Mutating an antibody Fv against an NLP/P60 family protein

The target is an NLP/P60 family secreted protein from Actinomycetes: MGGDGPGSYDCSGLTQAAWRSAGVSLPRTTYTQINAGTRVPRSGLAPGDLVFFYSGVSHVGLYIGGGKMIHAPRPGAPVRVAPIDEMPFAGATRPA

The starting Fv, numbered sequentially along each chain, is: VH: EVKLQESGGGLVQPGGSLKLSCATSGFTDKYAIMYWVRQTPEKRLEWVAYIVSNGFYTYYPDTVKGRFTISRDNAKNTLYLQMSRLKSEDTAMYYCAREDPHDEIQYWGQGTTVTVSS VL: DIVLTQSPSSLSASLGDTITITCHASQNILKWLSWYQQKPGNIPKLLIYKTSNLYTGVPSRFSGSGSGTGFTLTISSLQPEDIATYYCQQDDRNPITFGGGTKLEIK

A model of the two together, with the target as the first chain:
């Protein structure tokens, strides 16, 4: 998702907040976040992993297990839980 | 069996503080979204805060931002709403609610009443 | 904030009637509109989410439709237990907001 400025709770801002609470500082954008850890295959996902979507890597969510993620669908939208199968998977990263 | 039970409501003077509690039982999922919703004497429903279960994300509408704080204690399975600088318009029945992330079932408590009056 | 305007604010209908309640959003909220029922003395209960999806256990005489800014709850074959106040709610944008409610009475 495109809106990831300071204090924004867009898709990459949400993942920043989640990992900041664990003491890990993620970069600001989806494009830089996908490179901010160890790449993980879809079959190896674990809760806490970042999951990325679309060929342009335009969206990110926080994997919570059970095929589900927590994400901010767009800037200003409420945080919600969604199946990761709802969007075209583009990769995953384990920040720490 | 899943249950939510609010407590801590009461009569308070304007400018005062209260802390509401919501005891939860029967829940196993750590990734729920939990929230406080209030219903005014005029029967209007107003959302007042939500939290992701691990506490890393909270949101408040401007009507309560800076005055109310939602929090949780995972060890006690309890959700809290700390209310400060209370105003007469904060008078309402306060419900806690939870959405299960895996089957989209909503759970609500029975509510606790807050009355802000001199 | 997204303002939801419900119409009518109250209505009275006969058993067996079909009624509609409308909810107008001040901005486009796509499909992110839910309907709640609150019977007298009870807590609110979700009826419909994402405009038209019936929540578990809700009778099929309840239905929802709409998109964008205009939404409708339809209740067919009214039953005595349908006496309630009905609220729409949007969660397309923070803050989550509710409509003002529609009080339904049955003659």
């Amino acid at each position: 998702m495109g809106g990831d400025g300071p204090g924004s709770y867009d898709c990459s801002g949400l993942t920043q907040a989640a990992w900041r609470s664990a003491g890990v500082s993620l970069p600001r954008t989806t494009y830089t976040q996908i490179n901010a850890g160890t790449r993980v295959p879809r079959s190896g996902l674990a809760p806490g992993d970042l999951v990325f979507f679309y060929s342009g890597v335009s969206h990110v969510g926080l994997y919570i297990g059970g095929g589900k993620m927590i994400h901010a669908p767009r800037p200003g939208a409420p945080v919600r839980v969604a199946p990761i199968d709802e969007m075209p998977f583009a990769g995953a990263t384990r920040p720490a | 069996e899943v249950k939510l039970q609010e407590s801590g409501g009461g009569l308070v003077q304007p400018g005062g503080s209260l802390k509401l509690s919501c005891a939860t039982s029967g829940f196993t999922d750590k990734y729920a979204i939990m929230y406080w919703v209030r219903q005014t004497p005029e029967k209007r429903l107003e959302w007042v805060a939500y939290i992701v279960s691990n506490g890393f994300y909270t949101y408040y509408p401007d009507t309560v931002k800076g005055r109310f704080t939602i929090s949780r204690d995972n060890a006690k399975n309890t959700l809290y709403l700390q209310m400060s600088r209370l105003k007469s318009e904060d008078t309402a029945m306060y419900y806690c609610a939870r959405e299960d992330p895996h089957d989209e079932i909503q759970y609500w408590g029975q509510g606790t009443t807050v009355t802000v009056s001199s | 904030d997204i303002v939801l305007t419900q119409s009518p604010s109250s209505l009275s209908a006969s058993l067996g009637d079909t009624i509609t309640i409308t909810c107008h959003a001040s901005q486009n909220i796509l499909k992110w509109l839910s309907w709640y029922q609150q019977k007298p003395g009870n807590i609110p209960k979700l009826l419909i989410y994402k405009t038209s999806n019936l929540y578990t256990g809700v009778p099929s005489r309840f239905s929802g439709s709409g998109s964008g800014t205009g939404f409708t709850l339809t209740i067919s074959s009214l039953q005595p237990e349908d006496i309630a106040t009905y609220y729409c709610q949007q969660d397309d944008r923070n803050p989550i907001t509710f409509g003002g409610g529609t009080k339904l009475e049955i003659k």

All structures and binding changes here are computed predictions, not laboratory measurements.

Mutant 1 changes VH proline 101 to valine and VL aspartate 91 to alanine. Pro101 touches target Ile64 and Val81 and hydrogen-bonds through backbone to Lys68; Asp91 makes a salt bridge and backbone hydrogen bond with target Arg80. The pair likely disfavors complex formation, so the start remains the incumbent, the best design so far. No reliable pose emerges. Losing the salt bridge is a plausible cause, but neither mutation is isolated.

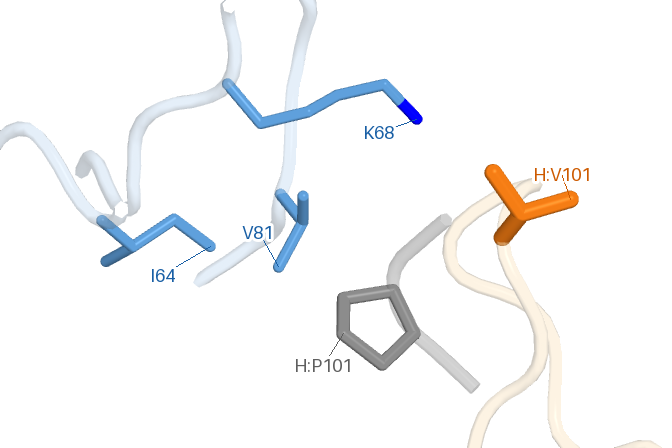
VH proline 101 to valine, overlaid on the earlier pose near target Ile64, Lys68 and Val81, with the old side chain gray, the new orange and the target blue. Dashes in these pictures mark polar contacts in a single prediction; some don't hold up in repeat predictions, and the text doesn't count them.

Mutant 2 changes VH tyrosine 31 to arginine and VH tyrosine 57 to asparagine. Tyr31 rests on target Ile64 and Ile70, Tyr57 on target Tyr9, Leu14 and Val79. These mutations are expected to weaken the complex greatly. The binder's placement becomes uncertain, perhaps because polar side chains cover these hydrophobic patches poorly.

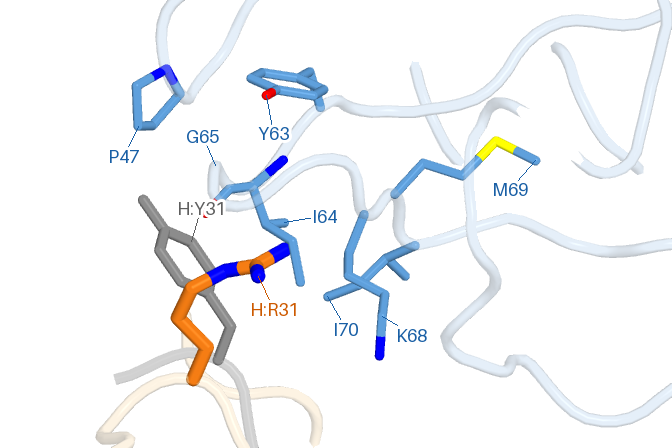
VH tyrosine 31 to arginine, overlaid on the earlier pose near target Ile64, Lys68 and Ile70.

Mutant 3 changes VH tyrosine 31 to histidine and VH valine 52 to alanine. Both original residues touch target Ile70, and Tyr31 also reaches Ile64. Adding these mutations should make binding weaker. The model finds no dependable arrangement; both replacements are smaller and may leave the isoleucines underpacked.

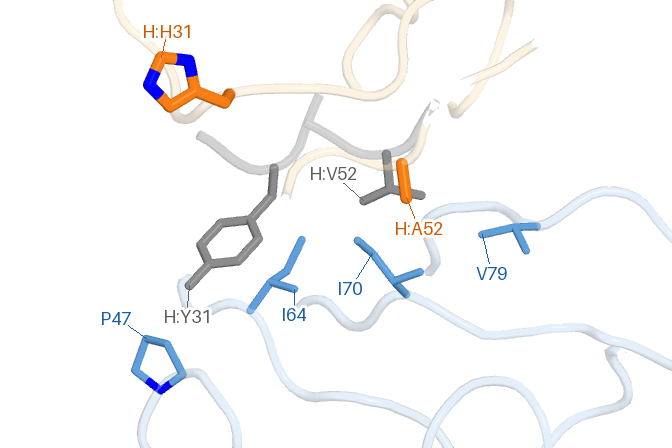
VH tyrosine 31 to histidine and valine 52 to alanine, overlaid on the earlier pose near target Ile64 and Ile70.

Mutant 4 changes VH proline 101 to valine and VL isoleucine 96 to valine. Pro101 contacts target Ile64, Lys68 and Val81, and Ile96 meets target Pro78. Probably, the pair leaves binding about as tight, and the incumbent stays. Both valines preserve the hydrophobic contacts, although the Lys68 hydrogen bond disappears. This tolerance points to VL Asp91 as the costlier loss in mutant 1.

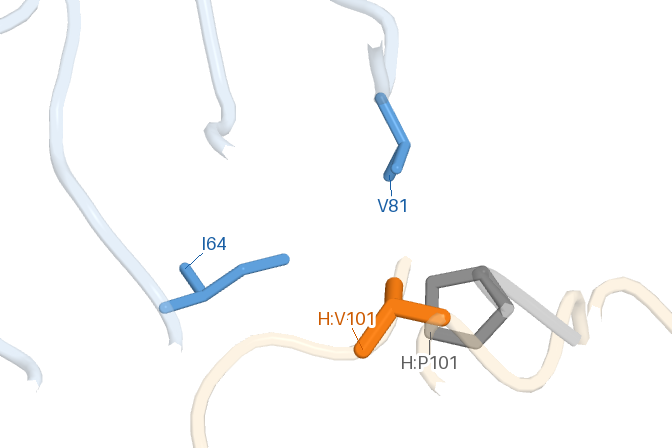
VH proline 101 to valine, with target Ile64 and Val81.

Mutant 5 changes VH serine 53 to proline and VL asparagine 94 to histidine. Ser53 has no persistent target contact; Asn94 touches target Pro78 and shares a backbone hydrogen bond with Gly76. Predicted binding improves, making this the incumbent. Pro53 settles against target Ile70 and Val81, while His94 keeps the old contacts and adds Ala77. VH Ile33, Tyr50 and Val52 also gain packing. Proline may supply hydrophobic surface and stiffen CDR-H2, but either mutation could contribute.

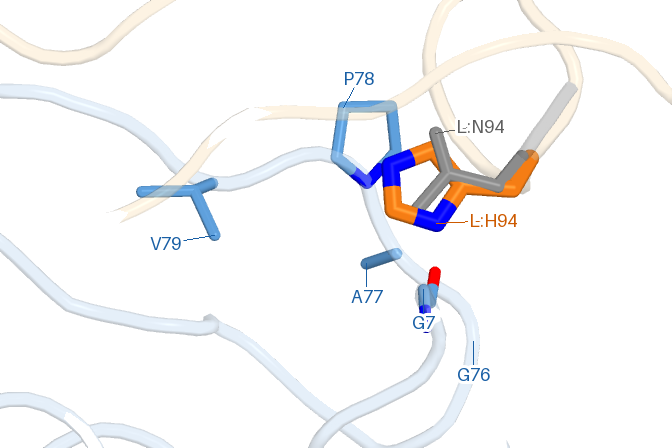
VL asparagine 94 to histidine, with target Gly76, Ala77 and Pro78.

Mutant 6 changes VH phenylalanine 56 to tyrosine. The ring lies against Leu14, Ala17 and Ala18 of a target helix and Leu62 of a strand. The mutation likely disfavors complex formation. Its pose is uncertain, but this nonpolar patch may offer the added hydroxyl no partner to replace the water it sheds.

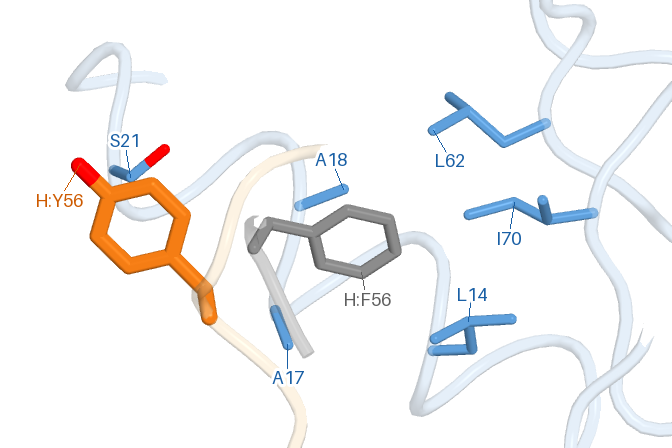
VH phenylalanine 56 to tyrosine, with target Leu14, Ala17, Ala18 and Leu62.

Mutant 7 changes VH tyrosine 50 to glutamate. Tyr50 leans on target loop residues Pro78 and Val79 and hydrogen-bonds to the Val79 backbone. This mutation is expected to weaken the complex severely. No trustworthy pose remains, plausibly because glutamate replaces neither the ring's packing nor the hydroxyl as a hydrogen-bond donor.

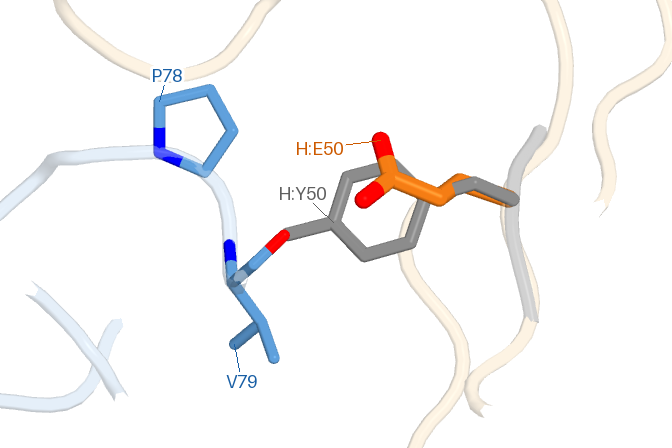
VH tyrosine 50 to glutamate, overlaid on the earlier pose near target Pro78 and Val79.

Mutant 8 changes VH isoleucine 33 to phenylalanine and VL aspartate 92 to phenylalanine. Ile33 fits against target Val79, Arg80 and Val81; Asp92 forms a salt bridge with target Arg74. Together they should make binding much weaker. The model cannot place the binder reliably. Crowding at VH 33, the lost charge pair, or both could be responsible.

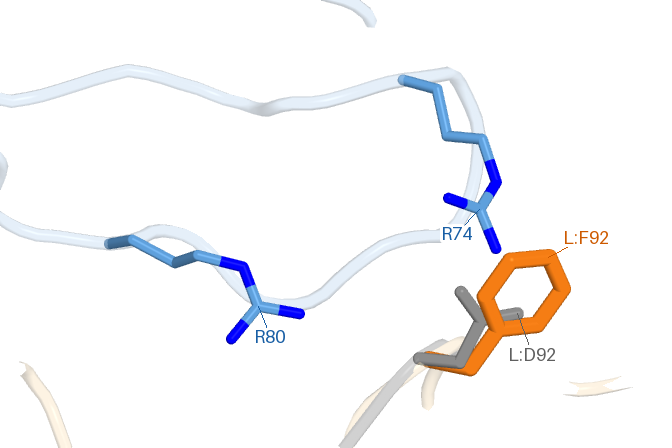
VL aspartate 92 to phenylalanine, overlaid on the earlier pose near target Arg74 and Arg80.

Mutant 9 changes VH tyrosine 50 to asparagine, at the contact with target Pro78 and Val79. Probably, this leaves the binder holding the target far less tightly. The pose is again unresolved. Since asparagine is neutral, glutamate's charge seems an incomplete explanation for mutant 7: both lack tyrosine's ring and reach.

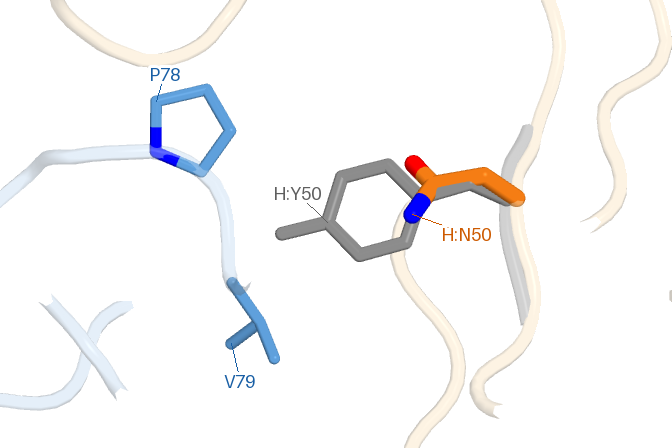
VH tyrosine 50 to asparagine, overlaid on the earlier pose near target Pro78 and Val79.

Mutant 10 changes VH tyrosine 59 to asparagine and VL leucine 30 to glutamate. Tyr59 touches target Gly7 and hydrogen-bonds to its backbone; Leu30 only grazes target Arg74. Predicted binding holds steady, and the incumbent stays. Asn59 keeps the hydrogen bond, Glu30 finds no lasting partner, and VL His94 loses target Ala77. The lost packing appears to matter little.

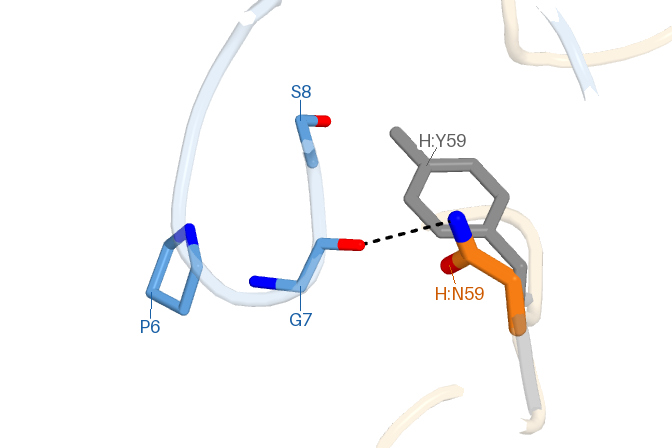
VH tyrosine 59 to asparagine, with target Pro6, Gly7 and Ser8.

Mutant 11 changes VL arginine 93 to methionine and VL isoleucine 96 to leucine. Arg93 sits near the similarly charged target Arg74, and Ile96 touches target Pro78. The pair likely favors complex formation, and the mutant becomes the incumbent. Met93 lies against target Gly76, and Leu96 retains Pro78. VH Tyr31 gains target Gly66, and VL His94 hydrogen-bonds to target Ser8. Relieving charge repulsion is a reasonable explanation, though leucine may contribute too.

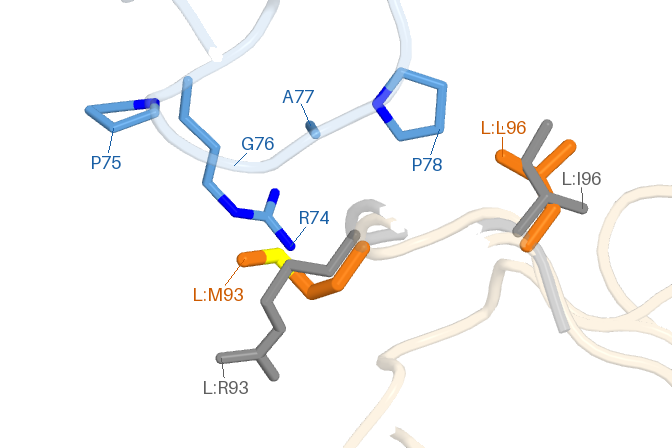
VL arginine 93 to methionine and isoleucine 96 to leucine, with target Arg74, Gly76 and Pro78.

Mutant 12 changes VH phenylalanine 56 to arginine. Phe56 now covers target Leu14, Ala17, Ala18, Leu62 and Ile70. The mutation is expected to weaken the complex. Arg56 retains only Ala18, and neighbors shift: VH Pro53 trades target Ile70 for Ile64, and VH Tyr57 trades target Tyr9 for Ala17. As with tyrosine, a polar group seems unwelcome here.

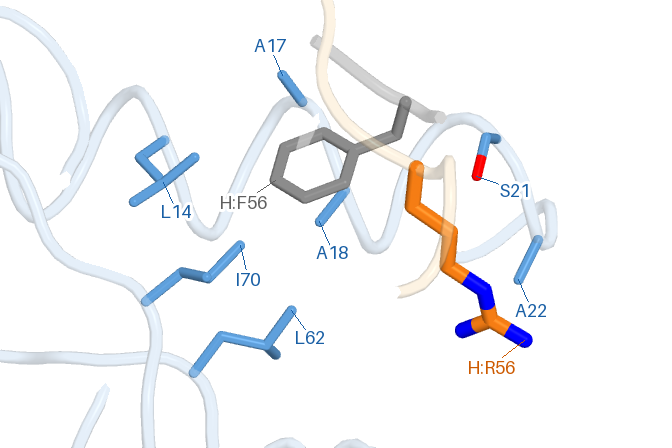
VH phenylalanine 56 to arginine, with target Leu14, Ala18, Leu62 and Ile70.

Mutant 13 changes VL methionine 93, which rests on target Gly76, to valine. This should make binding weaker. Val93 merely brushes target Arg74, Gly76, Ala77 and Pro78, although VL Asp92 gains a backbone hydrogen bond with Arg74. Valine is also uncharged, so methionine's longer, flexible side chain apparently offers something beyond removing repulsion.

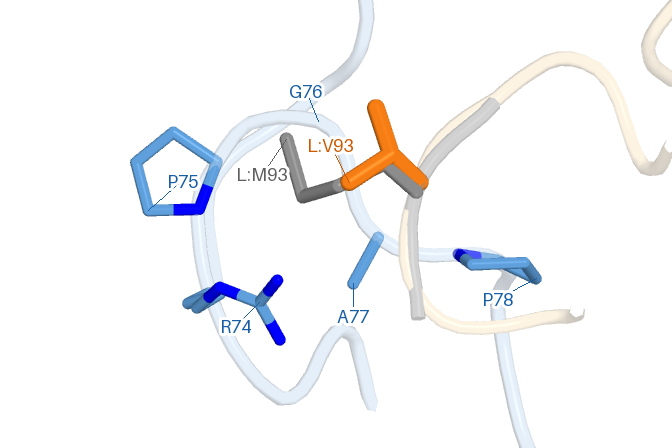
VL methionine 93 to valine, with the target loop from Arg74 to Pro78.

Mutant 14 changes VL histidine 94 back to asparagine. His94 hydrogen-bonds to target Ser8 and the Gly76 backbone and touches Pro78. Probably, the reversion tightens binding, and it becomes the incumbent. Asn94 exchanges the Ser8 bond for one to the target Ala77 backbone, which its compact amide may suit. VH Asp103 gains a salt bridge with target Lys68 and contact with Val81. In hindsight, VH Pro53 likely drove the gain in mutant 5.

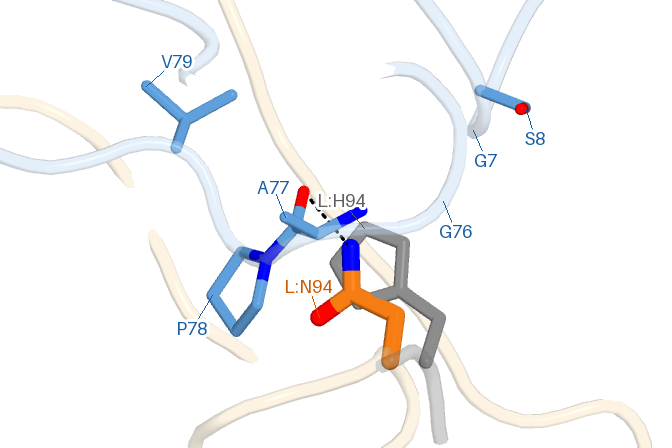
VL histidine 94 to asparagine, with target Ser8, Gly76, Ala77 and Pro78.

Mutant 15 changes VH tyrosine 57 to lysine and VL aspartate 91 to glycine. Tyr57 covers target Tyr9, Leu14 and Val79, while Asp91 pairs with target Arg80. Predicted binding deteriorates sharply, with no convincing pose. Losing either the aromatic packing or the salt bridge could explain this, echoing mutants 2 and 1.

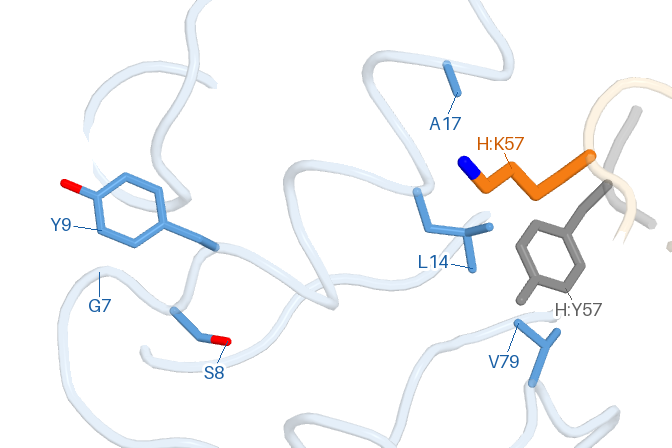
VH tyrosine 57 to lysine, with target Tyr9, Leu14 and Val79.

Mutant 16 changes VH aspartate 29, which makes no stable target contact, to phenylalanine. The mutation likely disfavors complex formation strongly. The binder's position becomes unreliable, which the contacts do not explain; an altered CDR-H1 shape is one possibility.

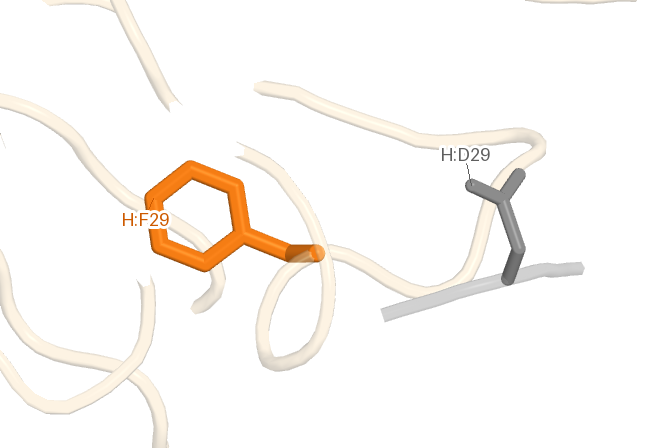
VH aspartate 29 to phenylalanine, overlaid on the earlier pose, with no target residue close enough to draw.

Mutant 17 changes VH aspartate 103 to serine. Asp103 forms a salt bridge with target Lys68 and touches Val81. This mutation is expected to weaken the complex greatly. Ser103 hydrogen-bonds to the Val81 backbone, apparently a poor substitute for the charge pair.

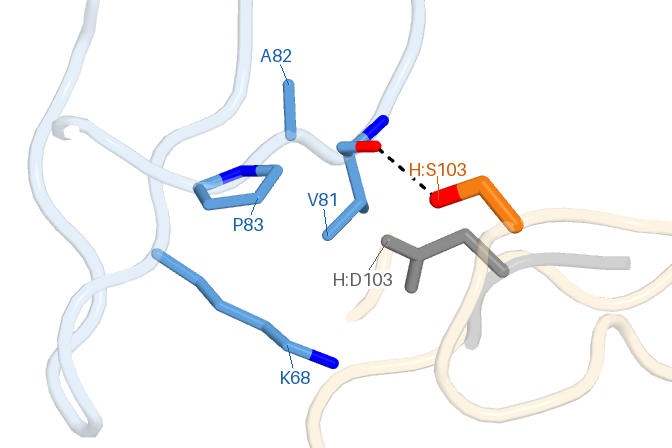
VH aspartate 103 to serine, with target Lys68 and Val81.

Mutant 18 changes VH tyrosine 50 to arginine. Tyr50 still touches target Pro78 and bonds to the Val79 backbone. The mutation should make binding far weaker, and no credible pose results. Acidic, neutral and basic replacements all fare badly, suggesting that the site needs tyrosine's ring and precisely placed hydroxyl.

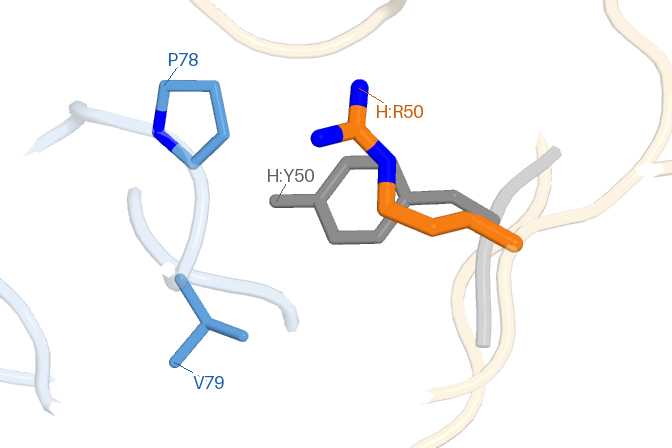
VH tyrosine 50 to arginine, with target Pro78 and Val79.

The best design is mutant 14, carrying VH Pro53, VL Met93 and VL Leu96. It has a confidently modelled interface and is predicted to bind far better than the start: VH: EVKLQESGGGLVQPGGSLKLSCATSGFTDKYAIMYWVRQTPEKRLEWVAYIVPNGFYTYYPDTVKGRFTISRDNAKNTLYLQMSRLKSEDTAMYYCAREDPHDEIQYWGQGTTVTVSS VL: DIVLTQSPSSLSASLGDTITITCHASQNILKWLSWYQQKPGNIPKLLIYKTSNLYTGVPSRFSGSGSGTGFTLTISSLQPEDIATYYCQQDDMNPLTFGGGTKLEIK

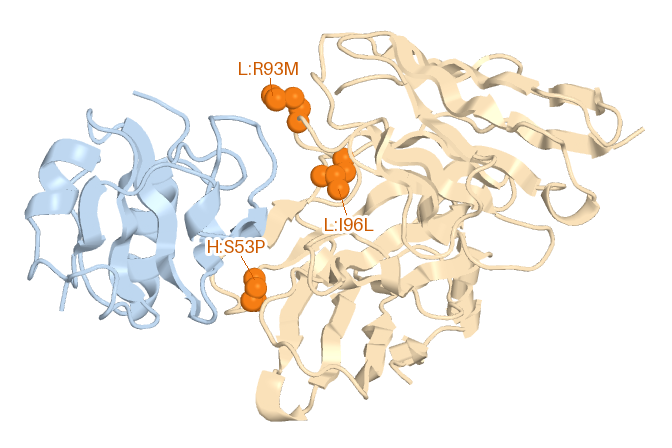
The final complex, with the target pale blue, the binder pale orange and side chains differing from the start as orange spheres.

The predictions favor a binder that covers the target's hydrophobic surface with closely fitting side chains. That means phenylalanine at VH 56 against target Leu14, Ala17, Ala18 and Leu62, and proline at VH 53 against target Ile70 and Val81. Along the target's Gly76 to Val79 loop, they favor tyrosine at VH 50, methionine at VL 93, asparagine at VL 94 and an aliphatic residue at VL 96. VH Tyr31, Ile33, Val52 and Tyr57 also look worth keeping, though each was changed only in combination.

The target's basic residues appear to want acidic partners: VH Asp103 for Lys68 and, on paired evidence, VL Asp91 for Arg80 and VL Asp92 for Arg74. The predictions argue against polar groups at VH 56, replacing VH Tyr50, a short branched residue at VL 93, and probably positive charge beside target Arg74. They also disfavor phenylalanine at VH 29, even though the aspartate there makes no lasting target contact.